# Tuning a helical minibinder against a bacterial glyoxalase-family protein

The target is a bacterial protein of the glyoxalase/bleomycin resistance protein/dioxygenase superfamily, possibly a single domain of it. Its binding site consists mostly of beta strands, bordered by loops and a short helical stretch.

Target sequence: MTKELATKSAEAMGYKSGVTIALDVSDLQRSIAWYRDVLGFKVQYVLPELGWCELETATKDTTIGLSEVQEVKLGNCTPVFAVADIEKARGHLEAHQVRFDGPTREVGGMVKLATFYDPDGNSYMLSQSLPQQ

The starting design is a helical minibinder of 94 residues: GVEEEFEEIYSLMRELNRMVQGGASLDALVDLMERILAKIRELIARLEREGASPENVAHVKKLRQLLEQLAGYAPHIFIQNLRQRRRQAEEARN

Structure prediction before any mutation:
């Protein structure tokens, strides 16, 4: 019953493939460079007249939208990116002077986690799943 | 028995949630999570030593699913701790 209702709701919504995660930034060109050069995302298009840029992430059909505003107010959303080797990813980010929230933490031999910030203080996490041998 | 051990695990999970909501330090949150994981692993090990009865196999499957769910939950501990620290910093500015 509940599974059938969820299927009907999804059909009624008519979802297409894709999601955009929209974030506010204070300096559009600075942020474009950071997301491109530090995180390795590709610019899909820029609308400078609207202060907007959309970038392709490493995840299929998932984009980051950067919206330029005069004052960035930090939200309660922290996207989590799964990575194969968190120490390698962290090393890359630190070489680009990315600020982290403390050391990488291992939780119970199950996962390693690290939190970092973009130039405006928007937070992200890296997650590495650990094998259960 | 096994039912009592499941209830102990669930009780610790409820305590973890209370600590998250109450703004406990990140070290305290991670420590409690690791205690929960250890209890789950200890129960799995015991049930596997007792043999592969259909009942034990079902319990182990449920416990392994719980481990996976807790691994998926772990980022939430860090996220809520960060939100609490930011809220406290904002209030201290006043």
């Amino acid at each position: 019953m509940t599974k059938e209702l969820a299927t009907k709701s999804a059909e009624a919504m008519g979802y297409k493939s894709g999601v955009t995660i929209a974030l506010d930034v204070s300096d559009l060109q600075r942020s474009i460079a950071w997301y491109r050069d530090v995180l390795g995302f590709k610019v899909q298009y820029v609308l400078p007249e609207l202060g907007w840029c959309e970038l392709e992430t490493a995840t299929k059909d998932t984009t980051i939208g950067l919206s330029e505003v005069q004052e960035v107010k930090l939200g309660n959303c922290t996207p989590v990116f799964a990575v194969a080797d968190i120490e390698k990813a962290r090393g890359h980010l630190e070489a680009h002077q990315v600020r982290f929230d403390g050391p990488t933490r291992e939780v119970g031999g199950m996962v390693k986690l690290a939190t970092f910030y973009d130039p405006d203080g928007n937070s992200y996490m890296l997650s590495q799943s650990l094998p259960q041998q | 028995g096994v039912e009592e051990e499941f209830e102990e695990i669930y009780s610790l999970m409820r305590e973890l949630n209370r600590m998250v909501q109450g703004g406990a330090s990140l070290d305290a949150l991670v420590d409690l999570m690791e205690r929960i994981l250890a209890k789950i692993r200890e129960l799995i090990a015991r049930l596997e030593r007792e043999g592969a009865s259909p009942e034990n196999v079902a319990h182990v499957k449920k416990l392994r699913q719980l481990l996976e769910q807790l691994a998926g939950y772990a980022p939430h501990i860090f996220i809520q701790n960060l939100r609490q620290r930011r809220r406290q910093a904002e209030e201290a500015r006043n």

All structures and binding effects described here are computed, and none has been measured. Each step makes one or two substitutions in the incumbent, meaning the best design so far, and is judged against it.

At the start, binder helix 2 lies along the target segment from Arg105 to Met110. Helix 3 crosses the strands, where its Pro75, Phe78 and Ile79 gather around target Met125.

## The target's Met110 patch and the neighbouring sheet

Step 1 is Leu37Val in helix 2, where the leucine rests against target Val107 and Met110. One would expect this variant to bind the target much more tightly than the starting design, and it becomes the incumbent.

The valine keeps Met110 and meets target Gly108 in place of Val107. Elsewhere, binder Leu70 reaches Met110 and binder Glu90 forms a salt bridge with target Lys73, while binder Glu34 loses its packing against Gly108. The shorter side chain plausibly lets the helices settle more snugly around this part of the target.

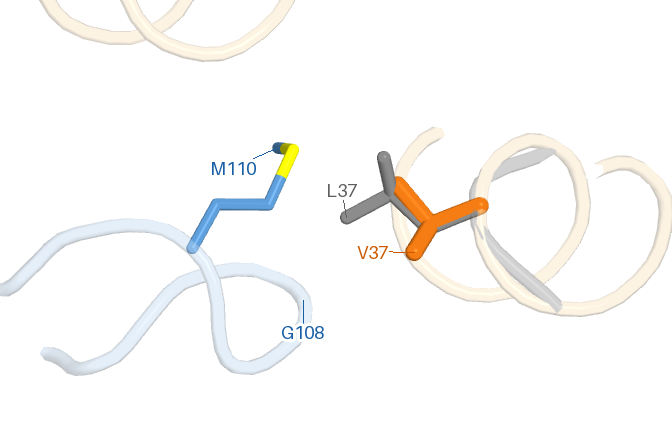
Leu37Val beside target Gly108 and Met110, with the earlier binder laid onto the new pose, the old side chain in gray, the new one in orange and target residues in blue. Each close-up shows one of several predicted models, with close polar atoms joined by dashes; the text follows the consensus of the predictions, so the two can differ.

Step 2 pairs Glu34Gly in helix 2 with Gly72Ser in helix 3. The glutamate hydrogen-bonds to the backbone of target Gly108, while Gly72 only grazes target Tyr45, Trp52 and Glu54. According to the prediction, the pair makes the binder about as good as before at holding the target, so the incumbent stays.

Gly34 gives up the hydrogen bond, and Ser72 makes one to target Glu54. Binder Leu26, Val30 and Arg41 also pick up contacts with target Arg105, Val107 and Gly109, respectively. Gains may offset the loss, or both substitutions may matter little.

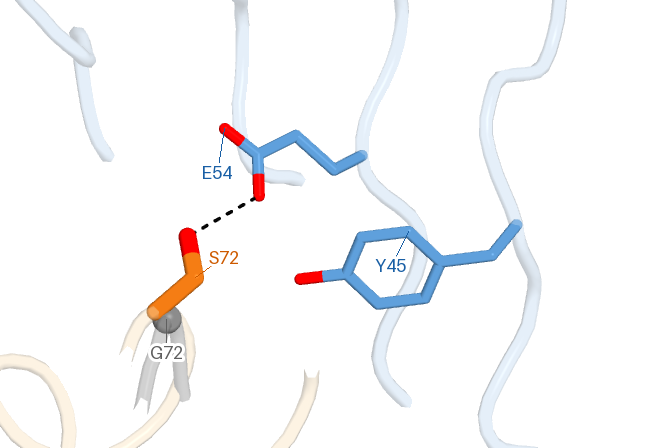
Gly72Ser with target Tyr45 and Glu54.

Step 3 is Leu67Phe, at a helix 3 leucine that lightly brushes target Met110 and Gln132. As far as predicted binding goes, the substitution is strongly detrimental and is dropped.

The ring lies against both target residues, and binder Arg64 adds hydrogen bonds to Gln132, so the contacts do not explain the result. One possibility is that the bulkier ring strains the binder's own helix packing.

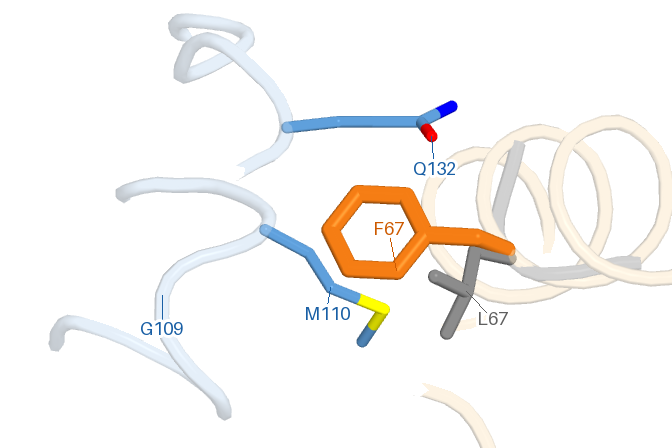
Leu67Phe near target Gly109, Met110 and Gln132.

Step 4, His76Tyr, replaces a helix 3 histidine that leans on target Trp52 and hydrogen-bonds to target Ser67. The modelled interaction keeps roughly the strength of the incumbent's, and the histidine stays.

Tyrosine preserves both contacts and adds a hydrogen bond to target Asp24. However, binder Gln80 loses its own bond to Asp24, and the salt bridge from binder Glu90 to target Lys73 disappears. This looks like an exchange of polar partners with little net gain.

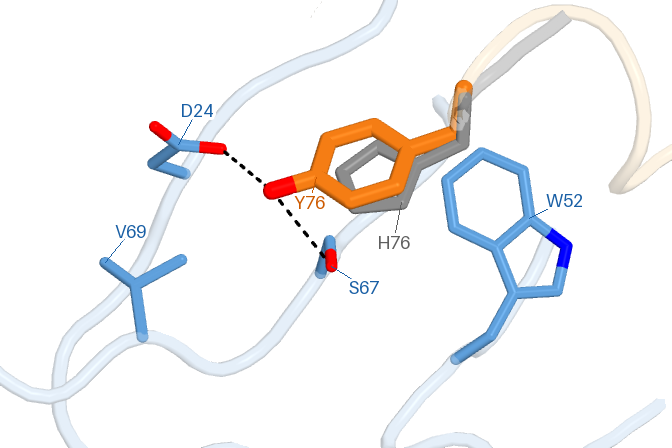
His76Tyr among target Asp24, Trp52, Ser67 and Val69.

## Helices 2 and 3 around target Val107

Step 5 combines Leu70Ile and Ala74Glu in helix 3. The leucine sits against target Met110, and the alanine just reaches target Val107, Val111 and Leu113. In the computation, the pair appears severely detrimental to binding, and it is set aside.

The variant cannot be placed reliably on the target. A carboxylate facing three hydrophobic side chains is a likely problem, since it would shed water without gaining a partner. Isoleucine's branching near the backbone could also disturb the fit, and the two effects cannot be separated.

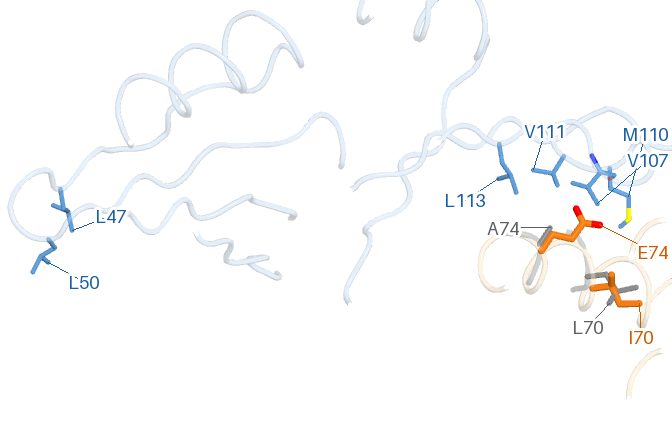
Ala74Glu and Leu70Ile with target Leu47, Leu50, Val107, Met110, Val111 and Leu113.

Step 6 makes Met33Lys in helix 2 and Leu66Val in helix 3. The methionine covers target Val107 and Met110, whereas the leucine has only a glancing contact with target Leu47. One would expect this variant to bind far more weakly than the incumbent, so neither substitution is kept.

No dependable bound structure emerges. Lysine has roughly methionine's reach but brings a charge to a nonpolar patch, which may be costly. Valine's lower helix propensity could contribute too.

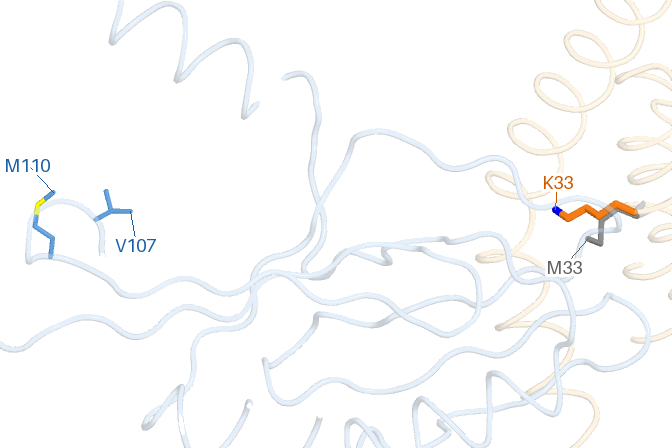
Met33Lys with target Val107 and Met110.

Step 7 joins Val30Ile in helix 2 with His76Asn in helix 3. The valine skims target Arg105, and the histidine contacts target Trp52 and Ser67. According to the prediction, the pair makes the binder better at holding the target, and both enter the incumbent.

Ile30 presses against target Arg105 and Val107. Binder Asn76 retains the Trp52 contact and the Ser67 hydrogen bond, and binder Gln80 now bonds to Ser67 as well. Isoleucine may fill a gap while asparagine leaves room for Gln80, but neither can take the credit alone.

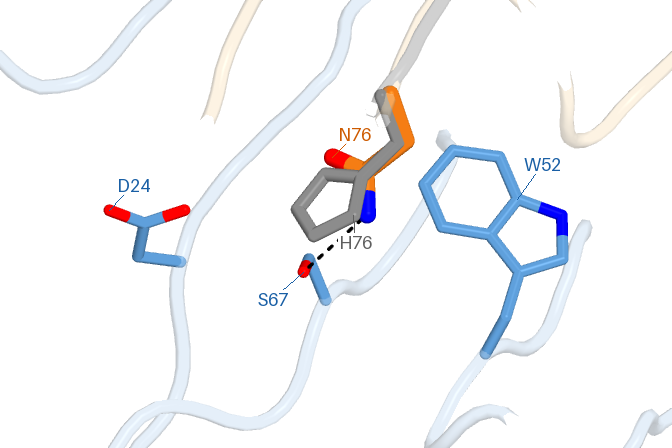
His76Asn with target Asp24, Trp52 and Ser67.

## The flanks at target Leu50 and Asp101

Step 8 is Asn17Tyr in helix 1, where the asparagine lies against target Leu50. As far as binding the target goes, this is predicted to be highly detrimental, and Asn17 stays.

The tyrosine touches target Leu50 and Gly51 and hydrogen-bonds to the backbone of target Glu68. These added contacts do not account for the decline, though accommodating a large ring might compromise the fit elsewhere.

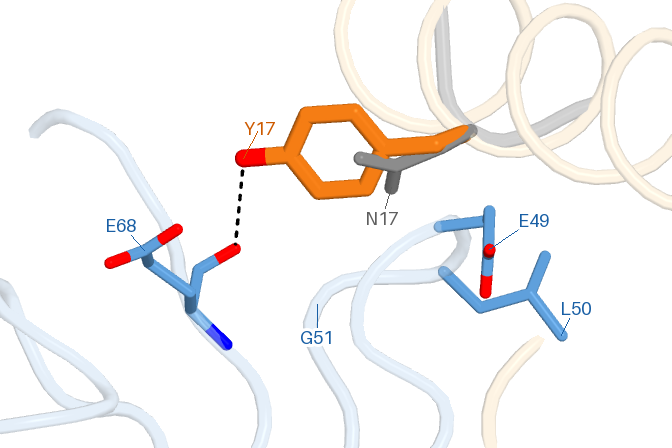
Asn17Tyr beside target Glu49, Leu50, Gly51 and Glu68.

Step 9, Tyr73Gln, changes a helix 3 residue nestled against target Leu50 and Trp52. The computed interaction loses a great deal of strength against the incumbent, which is retained.

The binder's placement becomes too uncertain to assign contacts. Glutamine, being flexible and polar, probably cannot replace the broad aromatic face that tyrosine offers to a leucine and a tryptophan.

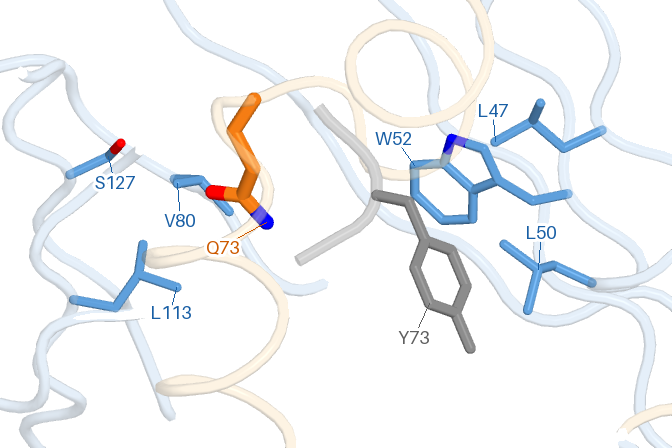
Tyr73Gln laid onto the earlier design's pose, with target residues including Leu47, Leu50 and Trp52.

Step 10 is Arg85Pro, late in helix 3, where the arginine forms a salt bridge with target Asp101. It appears detrimental to modelled binding and is not carried forward.

Proline makes no lasting target contact, and binder Glu90 loses target Lys73. Binder Arg87 takes over Asp101, while binder Glu91 and Arg64 find target Arg99 and Gln133, respectively. Proline lacks the backbone NH that a helix needs, so this reshuffling may reflect a distortion that the new pairs cannot offset.

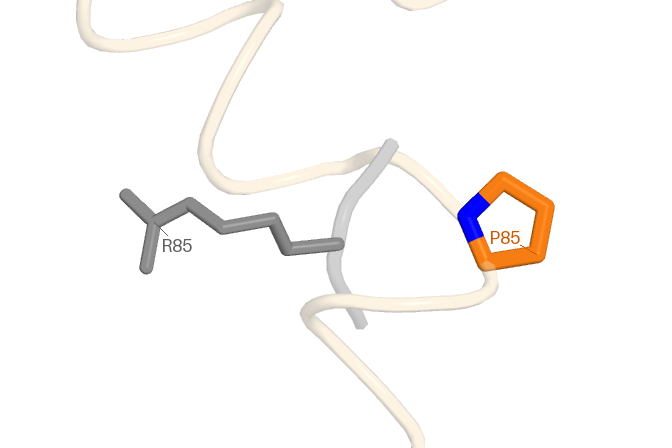
Arg85Pro, with the earlier binder laid onto the new pose.

## Helix 2 at the target's Gly108 loop

Step 11 is Met33Asp, at the methionine that lies across target Val107 and Met110. One would expect much weaker binding than the incumbent's, so the methionine remains.

There is no trustworthy bound arrangement to inspect. Aspartate is short, charged and poorly suited to a helix. Because it is the only substitution here, it supports the inference from step 6 that this position needs a nonpolar side chain.

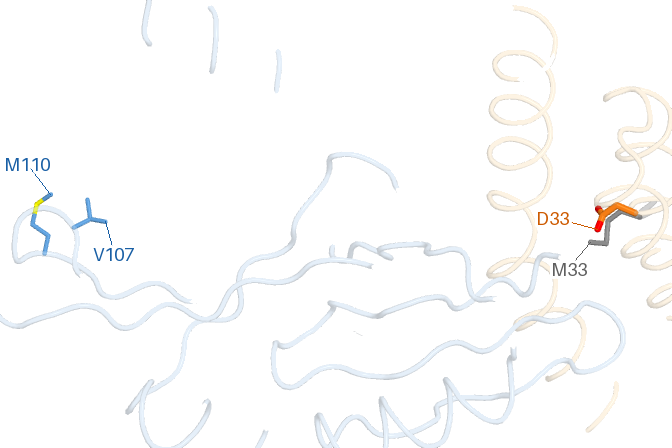
Met33Asp with target Val107 and Met110.

Step 12, Glu34Asp, shortens the binder residue that hydrogen-bonds to the backbone of target Gly108. According to the prediction, it makes the binder better at holding the target, and it joins the incumbent.

Aspartate makes the same kind of bond, so the contacts leave the gain unexplained. A shorter side chain may lose less freedom on binding. The bond itself need not be essential, since the step 2 variant does without it at little predicted cost.

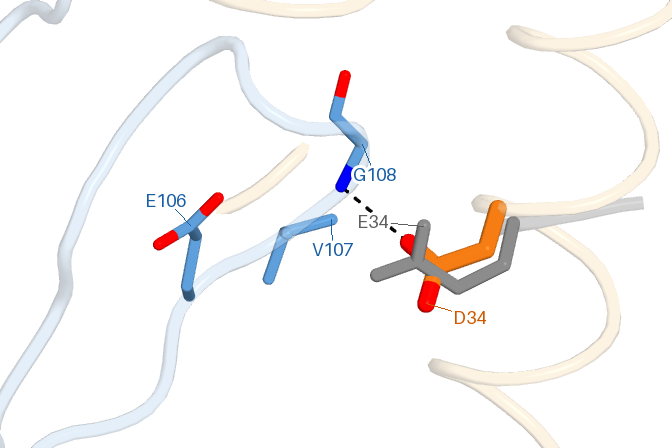
Glu34Asp alongside target Glu106, Val107 and Gly108.

## Helices 3 and 1 on the sheet and its rim

Step 13 is Tyr73Glu, at the binder ring that rests on target Leu50 and Trp52. For predicted binding, the substitution is very detrimental, and the tyrosine is kept.

As with glutamine, no convincing complex results. Since the neutral and charged replacements both fare badly, loss of the ring is a likelier cause than charge alone.

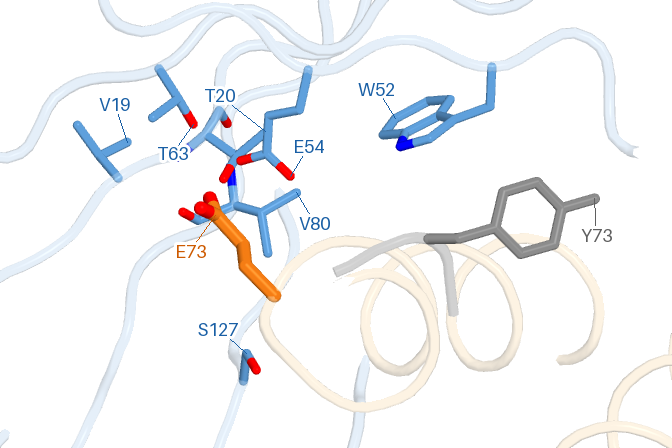
Tyr73Glu laid onto the earlier design's pose, with target residues including Trp52, Glu54 and Val80.

Step 14 couples Gly72Met with Phe78Ile in helix 3. The glycine sits at the fringe of target Tyr45, Trp52 and Glu54, and the phenylalanine fits among target Arg105, Val107, Leu113 and Met125. The modelled interaction loses strength against the incumbent, and the pair is dropped.

Ile78 no longer reaches Val107 but keeps the other partners, and binder Leu26 comes against Arg105. Met72 meets Tyr45, while the backbone of binder Gln69 loses its hydrogen bond to that tyrosine. An underfilled pocket, crowding near Tyr45, or both could be responsible.

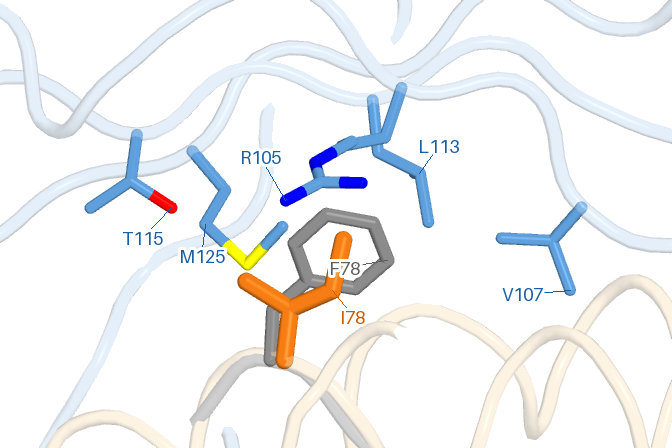
Phe78Ile among target Arg105, Val107, Leu113, Thr115 and Met125.

Step 15 is Ala71Val, at a helix 3 alanine touching target Met110. It appears largely inconsequential for computed binding, so the incumbent stands.

The valine adds target Val111, and binder Leu67 closes onto Met110. Meanwhile binder Ala74 and Arg83 lose their packing against target Val107 and Asp24, respectively. The extra bulk seems to redistribute contact along the helix without improving the overall fit.

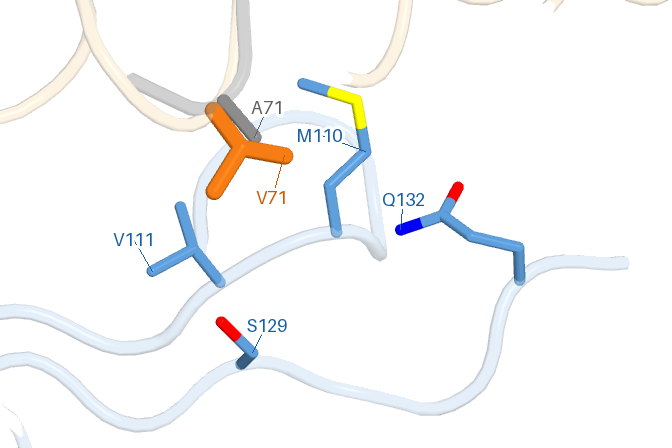
Ala71Val near target Met110, Val111, Ser129 and Gln132.

Step 16 makes Tyr10Asn and Leu16Arg in helix 1, where the tyrosine lies against target Glu49 and the leucine against target Leu50. One would expect this variant to bind much more weakly than the incumbent, and it is not adopted.

Asn10 scarcely reaches Glu49, although Arg16 still contacts Leu50. Binder Met13 also loses Glu49, and binder Gln21 and Arg83 lose hydrogen bonds to target Glu68 and Thr78, respectively. The scattered losses suggest a shift in how the binder sits, which either substitution could cause.

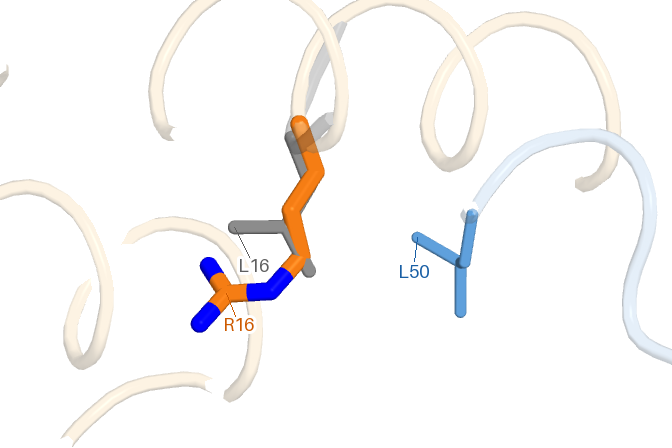
Leu16Arg beside target Leu50.

## The interface as a whole

The best design overall comes from step 12 and carries Val30Ile, Glu34Asp, Leu37Val and His76Asn. It is predicted to bind far better than the starting design.

Its sequence: GVEEEFEEIYSLMRELNRMVQGGASLDALIDLMDRIVAKIRELIARLEREGASPENVAHVKKLRQLLEQLAGYAPNIFIQNLRQRRRQAEEARN

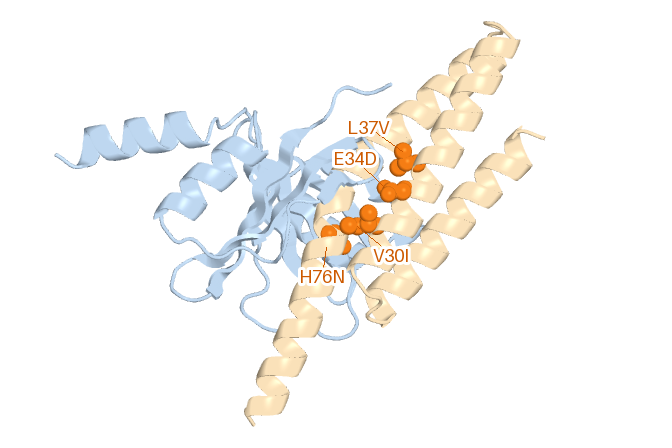
The whole final complex, with the target in pale blue, the binder in pale orange and side chains that differ from the start as orange spheres.

The predictions favor a nonpolar binder face against target Val107 and Met110, made of Ile30, Met33, Val37, Leu70, Ala71 and Ala74. Size matters there: valine is much preferred to leucine at binder position 37, and leucine to phenylalanine at nearby 67, while 71 accepts alanine or valine. They also favor the aromatic Tyr73 against target Leu50 and Trp52. Binder Phe78, Tyr10 and Leu16 look worth keeping, although that evidence comes from paired substitutions. Binder Pro75 and Ile79 cover the sheet in the models but are untested.

Around this core, the favored binder has short polar side chains, with Asp34 at the target's Gly108 backbone and Asn76 at its Ser67, and it keeps Arg85 opposite target Asp101. The predictions argue against charge at binder position 33 and probably 74, large rings at 17 and 67, removing the ring at 73, and proline at 85. On this surface, added contacts alone are a poor guide to predicted affinity.